A phenylalanine sits on a loop of the target, a DUF2087 domain-containing protein, at a site it shares with a tryptophan, a lysine and several aspartates. The binder facing this site is a nanobody. Every structure and binding outcome described here is computed, and none comes from an experiment.

Target sequence: MEIIKFPFDSVAFFERCVRNKTIPRNDFEKQAILMRLIEDFKDDTFYSEQDVDGSIKKYFEDYALLRREFVNFGYMGRDASGAKYWVTKRKLTKEDVSKNTILRRHAKVFGVLDEK

Starting nanobody: QVQLVESGGGLAKPGGSLRLSCVATGTSIRNAVLGWYRQAPGKDRELVAEITEKDITSYADSVKGRFTISRDDAKNAVYLQMSDLKSEDTAVYYCNILKVLRSGGRRGPVNYWGQGTRVTVSS

The predicted pose of the binder on its target:
């Protein structure tokens, strides 16, 4: 399993996004945001929607978008009723990127996908 | 090996009380969501009561005010106090532990179930 390393300072990038109150539209850049946010959640814990929103609100106003993106990109799982969330993964792999058409296309801008 | 052992079921009269117990071995309940489910003959299994690791409880409408779920993390146990029993409460009651466990590189929910304890409410 090969882990993606960001070709930019992801800590500084996150801080700029928080300061500017912006969520990147590029899906690869968005991974840096999601990977930092997921650090605030424990591995073996169920969270309510309100718990997830409350954590994201510390940084971003559009917490509902980012909660959905956690699930969309596989950092969190969610049950069918939406009552429970849990951490699924914390890291982005080359496999994750290669399997998602839009994410792969956005990642190519950064040159992080070597020959497959 | 994870085992859940329910006890405390049996025969009760309408208006009576029973206390169900479930003791877990092979896993800790400390970070788990715990539940009691029941299944009457010919019906689907339904959630009766649930308690989170923060002691937040929820109940099926049919049992609110009559049943109380509780947990004792030190004894690795979950309980269901049933009061004002009705014939509609007749069912097999199952203890459930819901945990987030790692499998491979991913984490996900895993349910553990007991074998069930029968509760019969009849005049």
């Amino acid at each position: 399993m090969e882990i993606i390393k960001f070709p930019f300072d992801s800590v500084a990038f996150f801080e700029r996004c928080v300061r500017n109150k912006t969520i990147p539209r590029n899906d690869f850049e968005k991974q840096a945001i999601l990977m930092r946010l997921i650090e605030d959640f424990k591995d073996d814990t169920f969270y309510s929607e309100q718990d997830v929103d409350g954590s994201i609100k510390k940084y971003f106003e559009d917490y509902a978008l980012l909660r959905r993106e956690f699930v969309n990109f596989g950092y969190m799982g969610r049950d069918a009723s939406g009552a429970k969330y849990w951490v699924t993964k914390r890291k982005l792999t080359k496999e994750d990127v290669s399997k998602n058409t839009i994410l792969r296309r956005h990642a190519k801008v950064f040159g992080v996908l070597d020959e497959k | 090996q994870v085992q859940l052992v329910e006890s405390g079921g049996g025969l009760a009269k309408p208006g009576g009380s029973l206390r169900l117990s479930c003791v877990a071995t092979g896993t800790s309940i400390r970070n788990a969501v715990l539940g009691w489910y029941r299944q009457a003959p010919g019906k689907d299994r339904e959630l009766v009561a649930e308690i989170t690791e923060k002691d937040i409880t929820s109940y099926a409408d049919s049992v609110k005010g009559r049943f109380t779920i509780s947990r004792d993390d030190a004894k690795n146990a979950v309980y269901l106090q049933m009061s004002d029993l009705k014939s509609e409460d007749t069912a097999v009651y199952y203890c459930n532990i819901l945990k987030v466990l790692r499998s491979g590189g991913r984490r996900g929910p895993v349910n553990y179930w007991g074998q069930g304890t029968r509760v019969t409410v009849s005049s």

Residues are numbered sequentially along each chain, without an antibody numbering scheme. The starting nanobody is the current lead until a mutant displaces it. Its V33, L98, V100 and P109 gather around the target's F46, while its E50 and R107 form salt bridges with the target's K84 and D43, respectively.

What happens when K99L and G105S are made together in CDR3? Predicted binding is far weaker. The binder's K99 only grazes target F46, as G105 does target T88, yet the mutant cannot be placed reliably. Such light contacts do not explain the loss, and either mutation could be responsible.

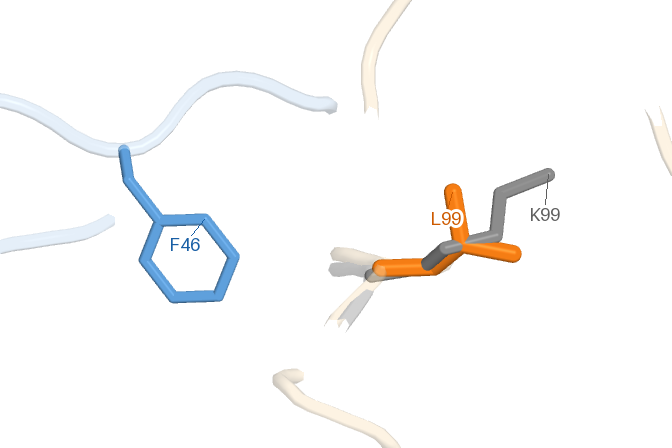
K99L is overlaid on the earlier pose near target F46, with the old side chain gray, the new one orange and the target's residues blue. Each close-up shows one of several predicted models, with close polar atoms joined by dashes; some don't hold up in repeat predictions, and the text doesn't count them.

How does V33A, in CDR1, fare? It makes predicted binding much weaker. The valine rests against target F46 and K84, and with alanine no dependable pose emerges. In this nanobody, trimming the side chain may leave a gap that its neighbours cannot make up for.

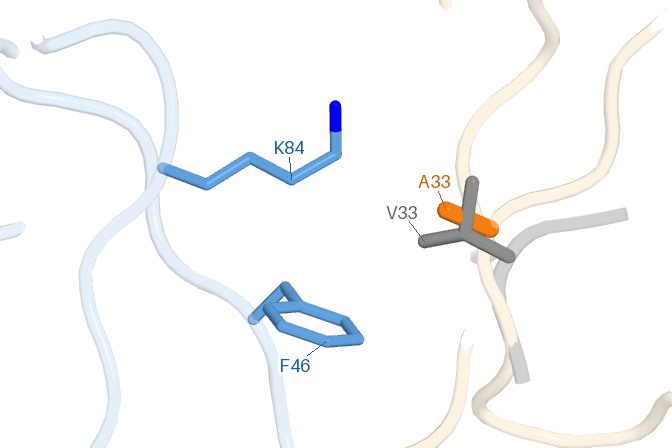
V33A is shown beside target F46 and K84.

What does P109L do in CDR3? The mutant is predicted to bind far more weakly. Proline lies against the target's aromatic F46 and W86, whereas the leucine version has no clear placement. Both residues are nonpolar, which suggests that proline's compact ring or its restraint on the backbone matters here.

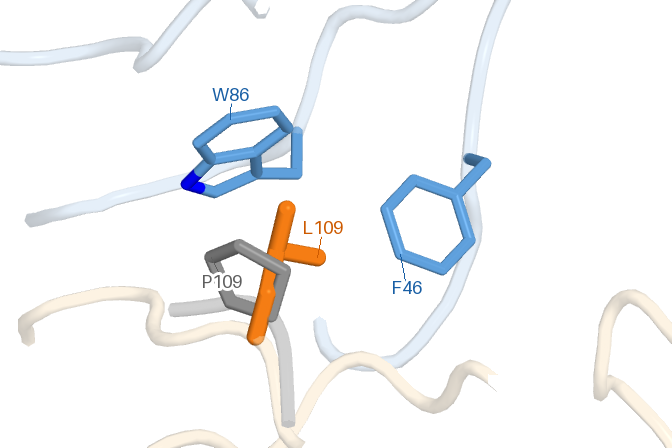
P109L is overlaid on the earlier pose beside target F46 and W86.

What if V33A is paired with E53D in CDR2? Predicted binding is weaker than for the current lead. The pair shortens both the valine that meets target F46 and K84 and a glutamate that brushes target T45. The drop is smaller than with V33A alone, but the pose is too uncertain to show why.

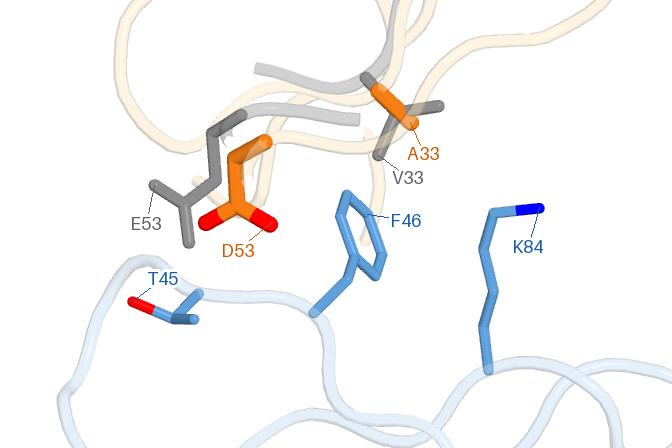
V33A and E53D appear with target T45, F46 and K84.

Does R107Y, in CDR3, change the picture? Predicted binding stays about the same, and the current lead keeps arginine. Tyrosine trades the salt bridge with target D43 for a hydrogen bond, preserving the packing against D43 and T88 and the backbone hydrogen bond to T88. It also removes a positive charge near target R90, which may offset the lost bridge.

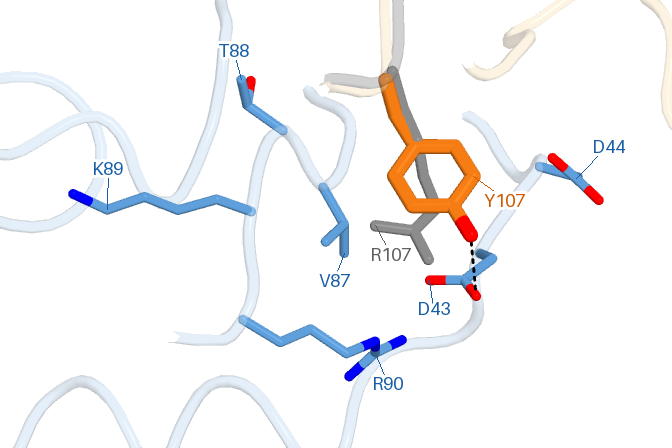
R107Y is drawn with target residues including D43, T88 and R90.

What follows from V100P in the same loop? Much weaker binding is predicted. The binder's valine nestles against target D44, F46 and W86, and the proline mutant finds no convincing position. Proline changes the side chain's shape and constrains the backbone, and either effect could spoil that fit.

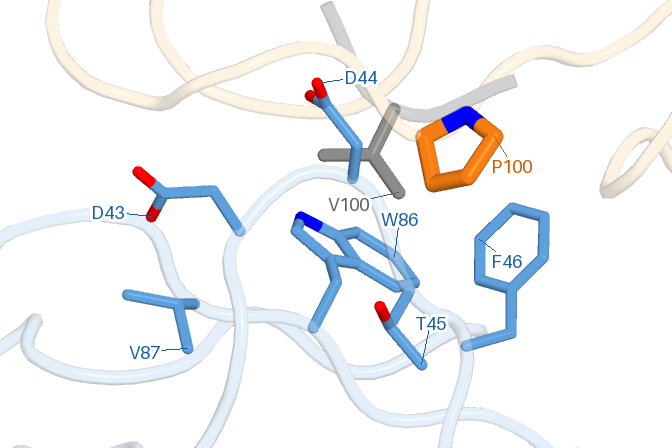
V100P is shown among target residues including D44, F46 and W86.

How do G105N and P109Q behave together? They leave predicted binding far weaker. The glycine skimming target T88 gains a side chain, and the proline against target F46 and W86 becomes polar and flexible. No trustworthy pose results. Losing proline is a plausible cause, given P109L, although this pair cannot separate the effects.

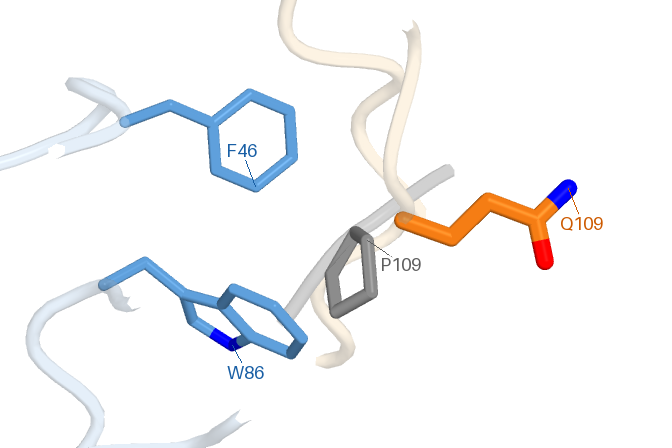
P109Q appears next to target F46 and W86.

What about K54Q in CDR2 with V100H in CDR3? Predicted binding is again far weaker. The binder's K54 makes only glancing contact with target D51, while V100 fits against D44, F46 and W86. Histidine may be too large and polar for that space, but with an unresolved pose and two mutations, this remains an inference.

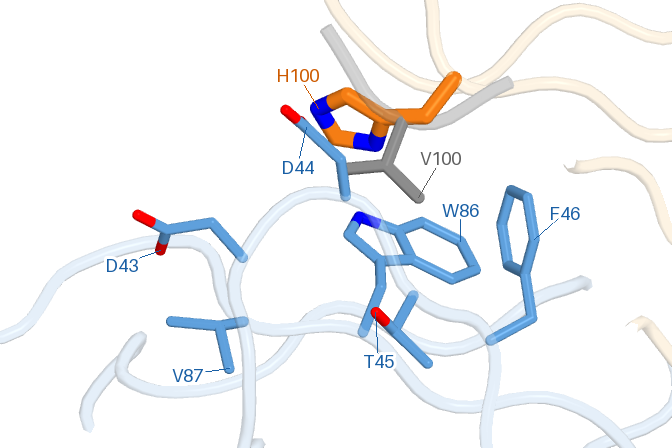
V100H is drawn with target residues including D44, F46 and W86.

Does R107Y act differently alongside G108E? Predicted binding is essentially unchanged, and neither mutation is kept. Tyrosine again hydrogen-bonds to target D43 and lies against D43 and T88, though the backbone bond to T88 is absent. The binder's G108 hardly reaches target W86, and its replacement finds no lasting partner, so the glutamate seems merely tolerated.

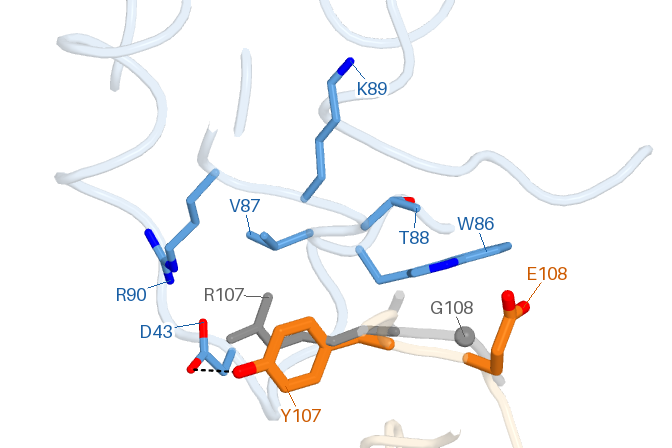
R107Y and G108E appear with target residues including D43, W86 and T88.

What comes of E53N in CDR2? Predicted binding is stronger, and this mutant becomes the current lead. Where glutamate only brushes target T45, asparagine forms a hydrogen bond to it, and the binder's N31 also settles against T45. A neutral amide can both donate and accept hydrogen bonds, and it may suit this aspartate-rich surface better than a negative charge does.

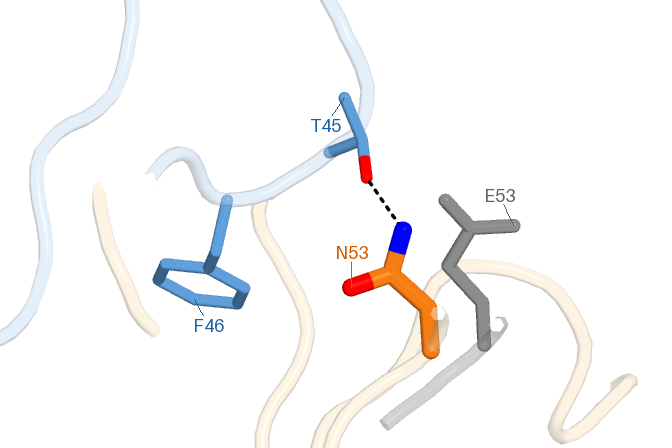
E53N is shown beside target T45 and F46.

With N53 in place, how does V100A fare? The prediction is for far weaker binding. Alanine offers less nonpolar surface than valine presents to target D44, F46 and W86, and the mutant's placement becomes uncertain. It probably leaves this space underfilled.

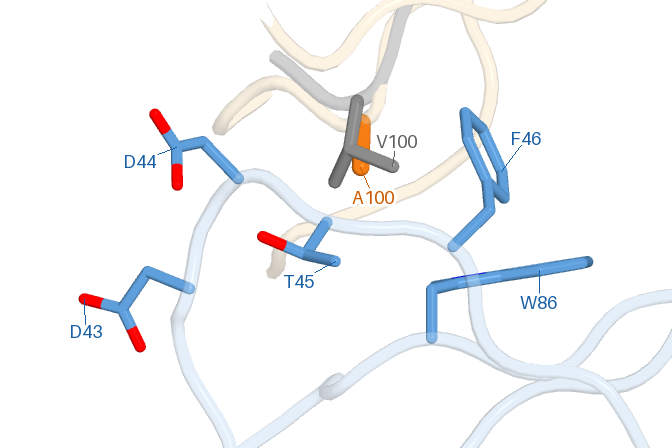
V100A appears among target residues including D44, F46 and W86.

What do L34V in CDR1 and T52W in CDR2 do together? Predicted binding grows stronger, and both pass into the current lead. Threonine has no consistent contact, but tryptophan spreads across target F46, Y47, S48 and K84. The binder's N31 shifts from target T45 to D44, and its N53 loses the hydrogen bond to T45. The broad ring is the likelier source of the gain, since neither residue at position 34 steadily touches the target, but an indirect effect of L34V cannot be excluded.

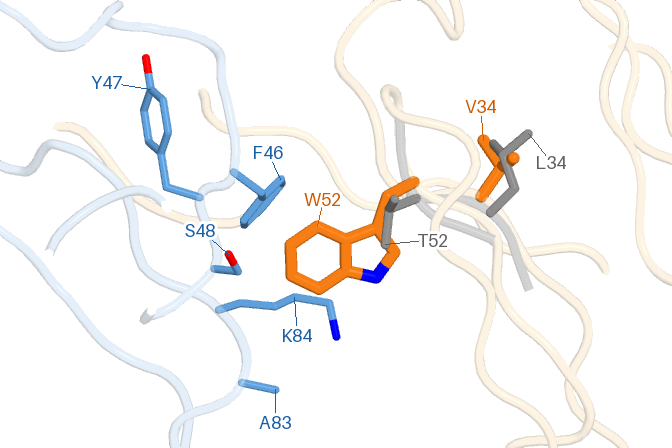
T52W and L34V are shown with target F46, Y47, S48, A83 and K84.

How does R107Y perform in this new setting? It leaves predicted binding about level and is not adopted. A hydrogen bond again replaces the salt bridge to target D43, while the packing and the backbone bond to target T88 persist. Either side chain appears able to serve this part of the site.

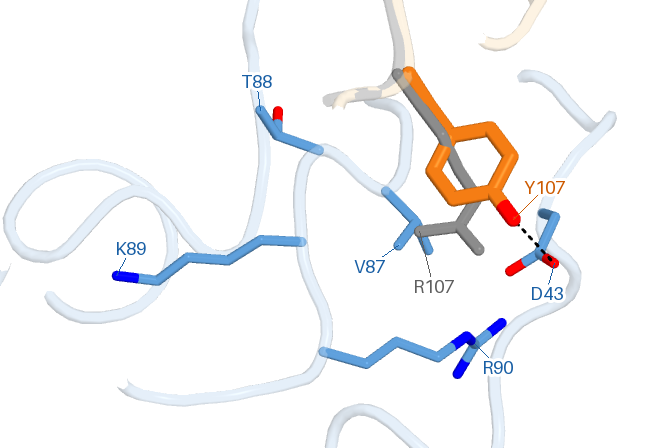
R107Y is drawn beside target D43, V87, T88, K89 and R90.

What is the effect of E50K in CDR2? Predicted binding becomes far weaker. The glutamate forms a salt bridge with target K84, and the lysine mutant has no reliable pose. Reversing the charge presumably turns attraction into repulsion.

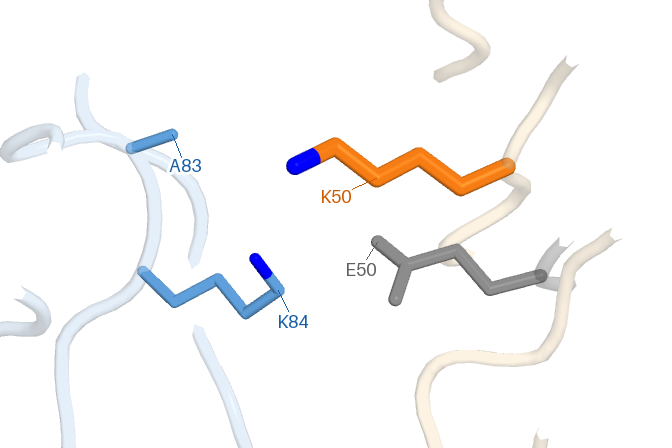
E50K appears beside target A83 and K84.

What happens with W52L and G108P? This mutant is predicted to bind much more weakly. Leucine still meets target F46 and Y47 but gives up tryptophan's reach to S48 and K84, and proline loses glycine's faint contact with target W86. The binder's N31 also loses its hydrogen bond and packing with target D44, and its R106 leaves target T88. Both a smaller side chain at 52 and a stiffer CDR3 could contribute.

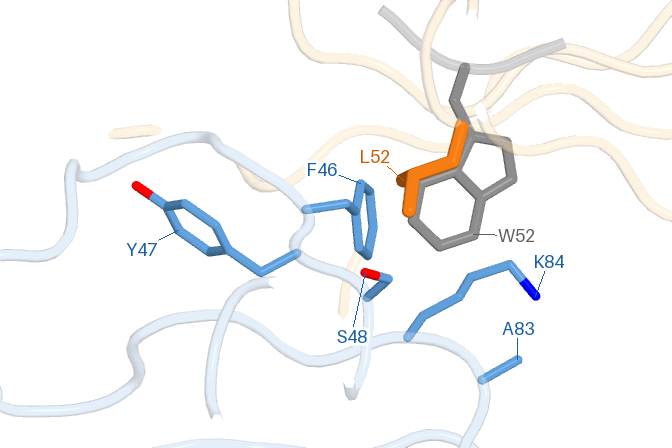
W52L is shown with target F46, Y47, S48, A83 and K84.

How does CDR3 respond to V100G with G108F? Far weaker binding is predicted. Glycine removes the side chain that meets target D44, F46 and W86, while phenylalanine adds bulk at a position that only skims W86. No clear pose emerges. The result fits the other replacements of V100, though G108F may share the blame.

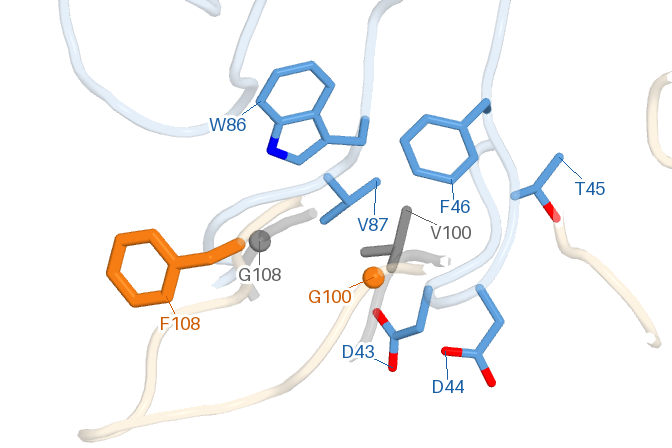
V100G and G108F appear with target residues including D44, F46 and W86.

What does V33A do in the current lead? Predicted binding is stronger, and the mutation is carried forward. Alanine keeps contact with target F46 but releases K84, as does the binder's L98. Meanwhile the binder's N53 gains hydrogen bonds to target D51 and the F46 backbone, and its R107 comes to rest on target V87.

The same mutation sharply weakens predicted binding in the starting nanobody, so the difference lies with V34, W52 and N53, singly or together. One reading is that W52 now covers target F46 and K84, making valine's bulk unnecessary, and that alanine gives CDR2 room to settle.

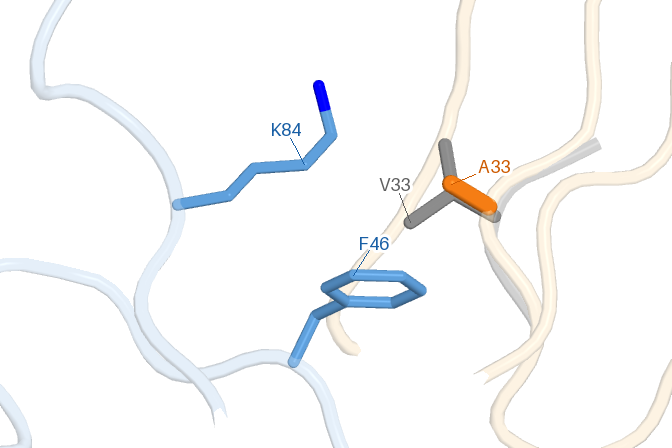
V33A is drawn next to target F46 and K84.

And what does R107Y bring with A33 present? Predicted binding is about the same, so arginine stays. Tyrosine hydrogen-bonds to target D43 and retains the packing against D43 and T88, along with the backbone bond to T88. Giving up the salt bridge and the contact with target V87 has no evident net cost.

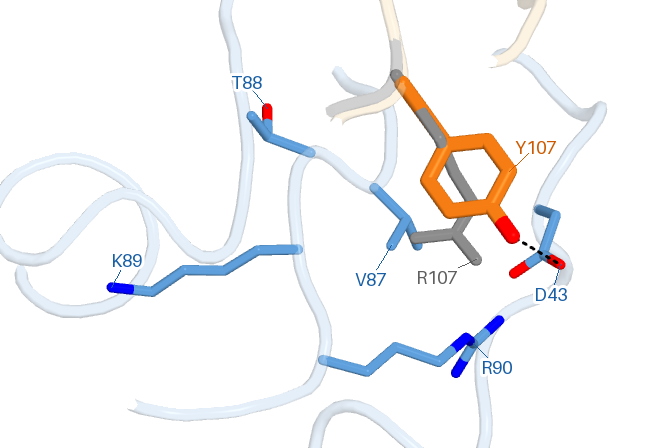
R107Y is shown among target D43, V87, T88, K89 and R90.

The best design overall carries V33A, L34V, T52W and E53N. Its interface is modelled with confidence, and its predicted binding is far stronger than that of the starting nanobody.

Final nanobody: QVQLVESGGGLAKPGGSLRLSCVATGTSIRNAAVGWYRQAPGKDRELVAEIWNKDITSYADSVKGRFTISRDDAKNAVYLQMSDLKSEDTAVYYCNILKVLRSGGRRGPVNYWGQGTRVTVSS

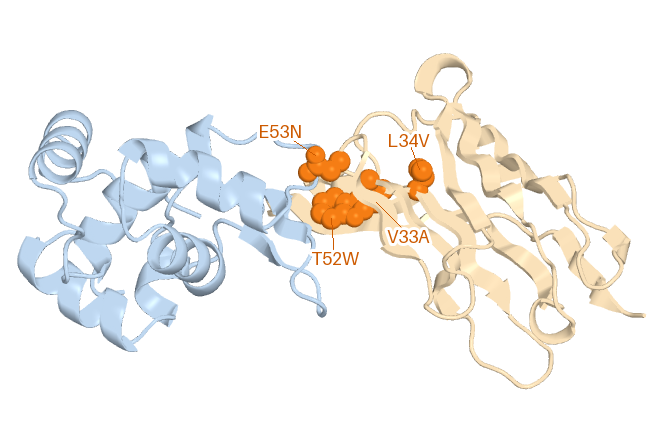
The whole final complex is shown with the target pale blue, the binder pale orange and the side chains that differ from the start as orange spheres.

The predictions favor a binder that surrounds the target's F46 with closely fitting nonpolar side chains. In CDR3, L98 meets that ring, while V100 and P109 also reach target W86. In CDR2, they favor a negative charge at 50 for target K84, a broad aromatic at 52 spanning target F46 to S48 as well as A83 and K84, and a neutral amide at 53 for target D51 and the F46 backbone. The binder's N31 adds a hydrogen bond to target D44, and position 107 accepts either arginine or tyrosine against target D43 and T88.

The changes to avoid, by these predictions, are a positive charge at binder position 50 and the replacement of V100 or P109, with caution also due over shrinking W52. The size favored at position 33 depends on its neighbours: valine in the starting nanobody, and alanine once V34, W52 and N53 are in place.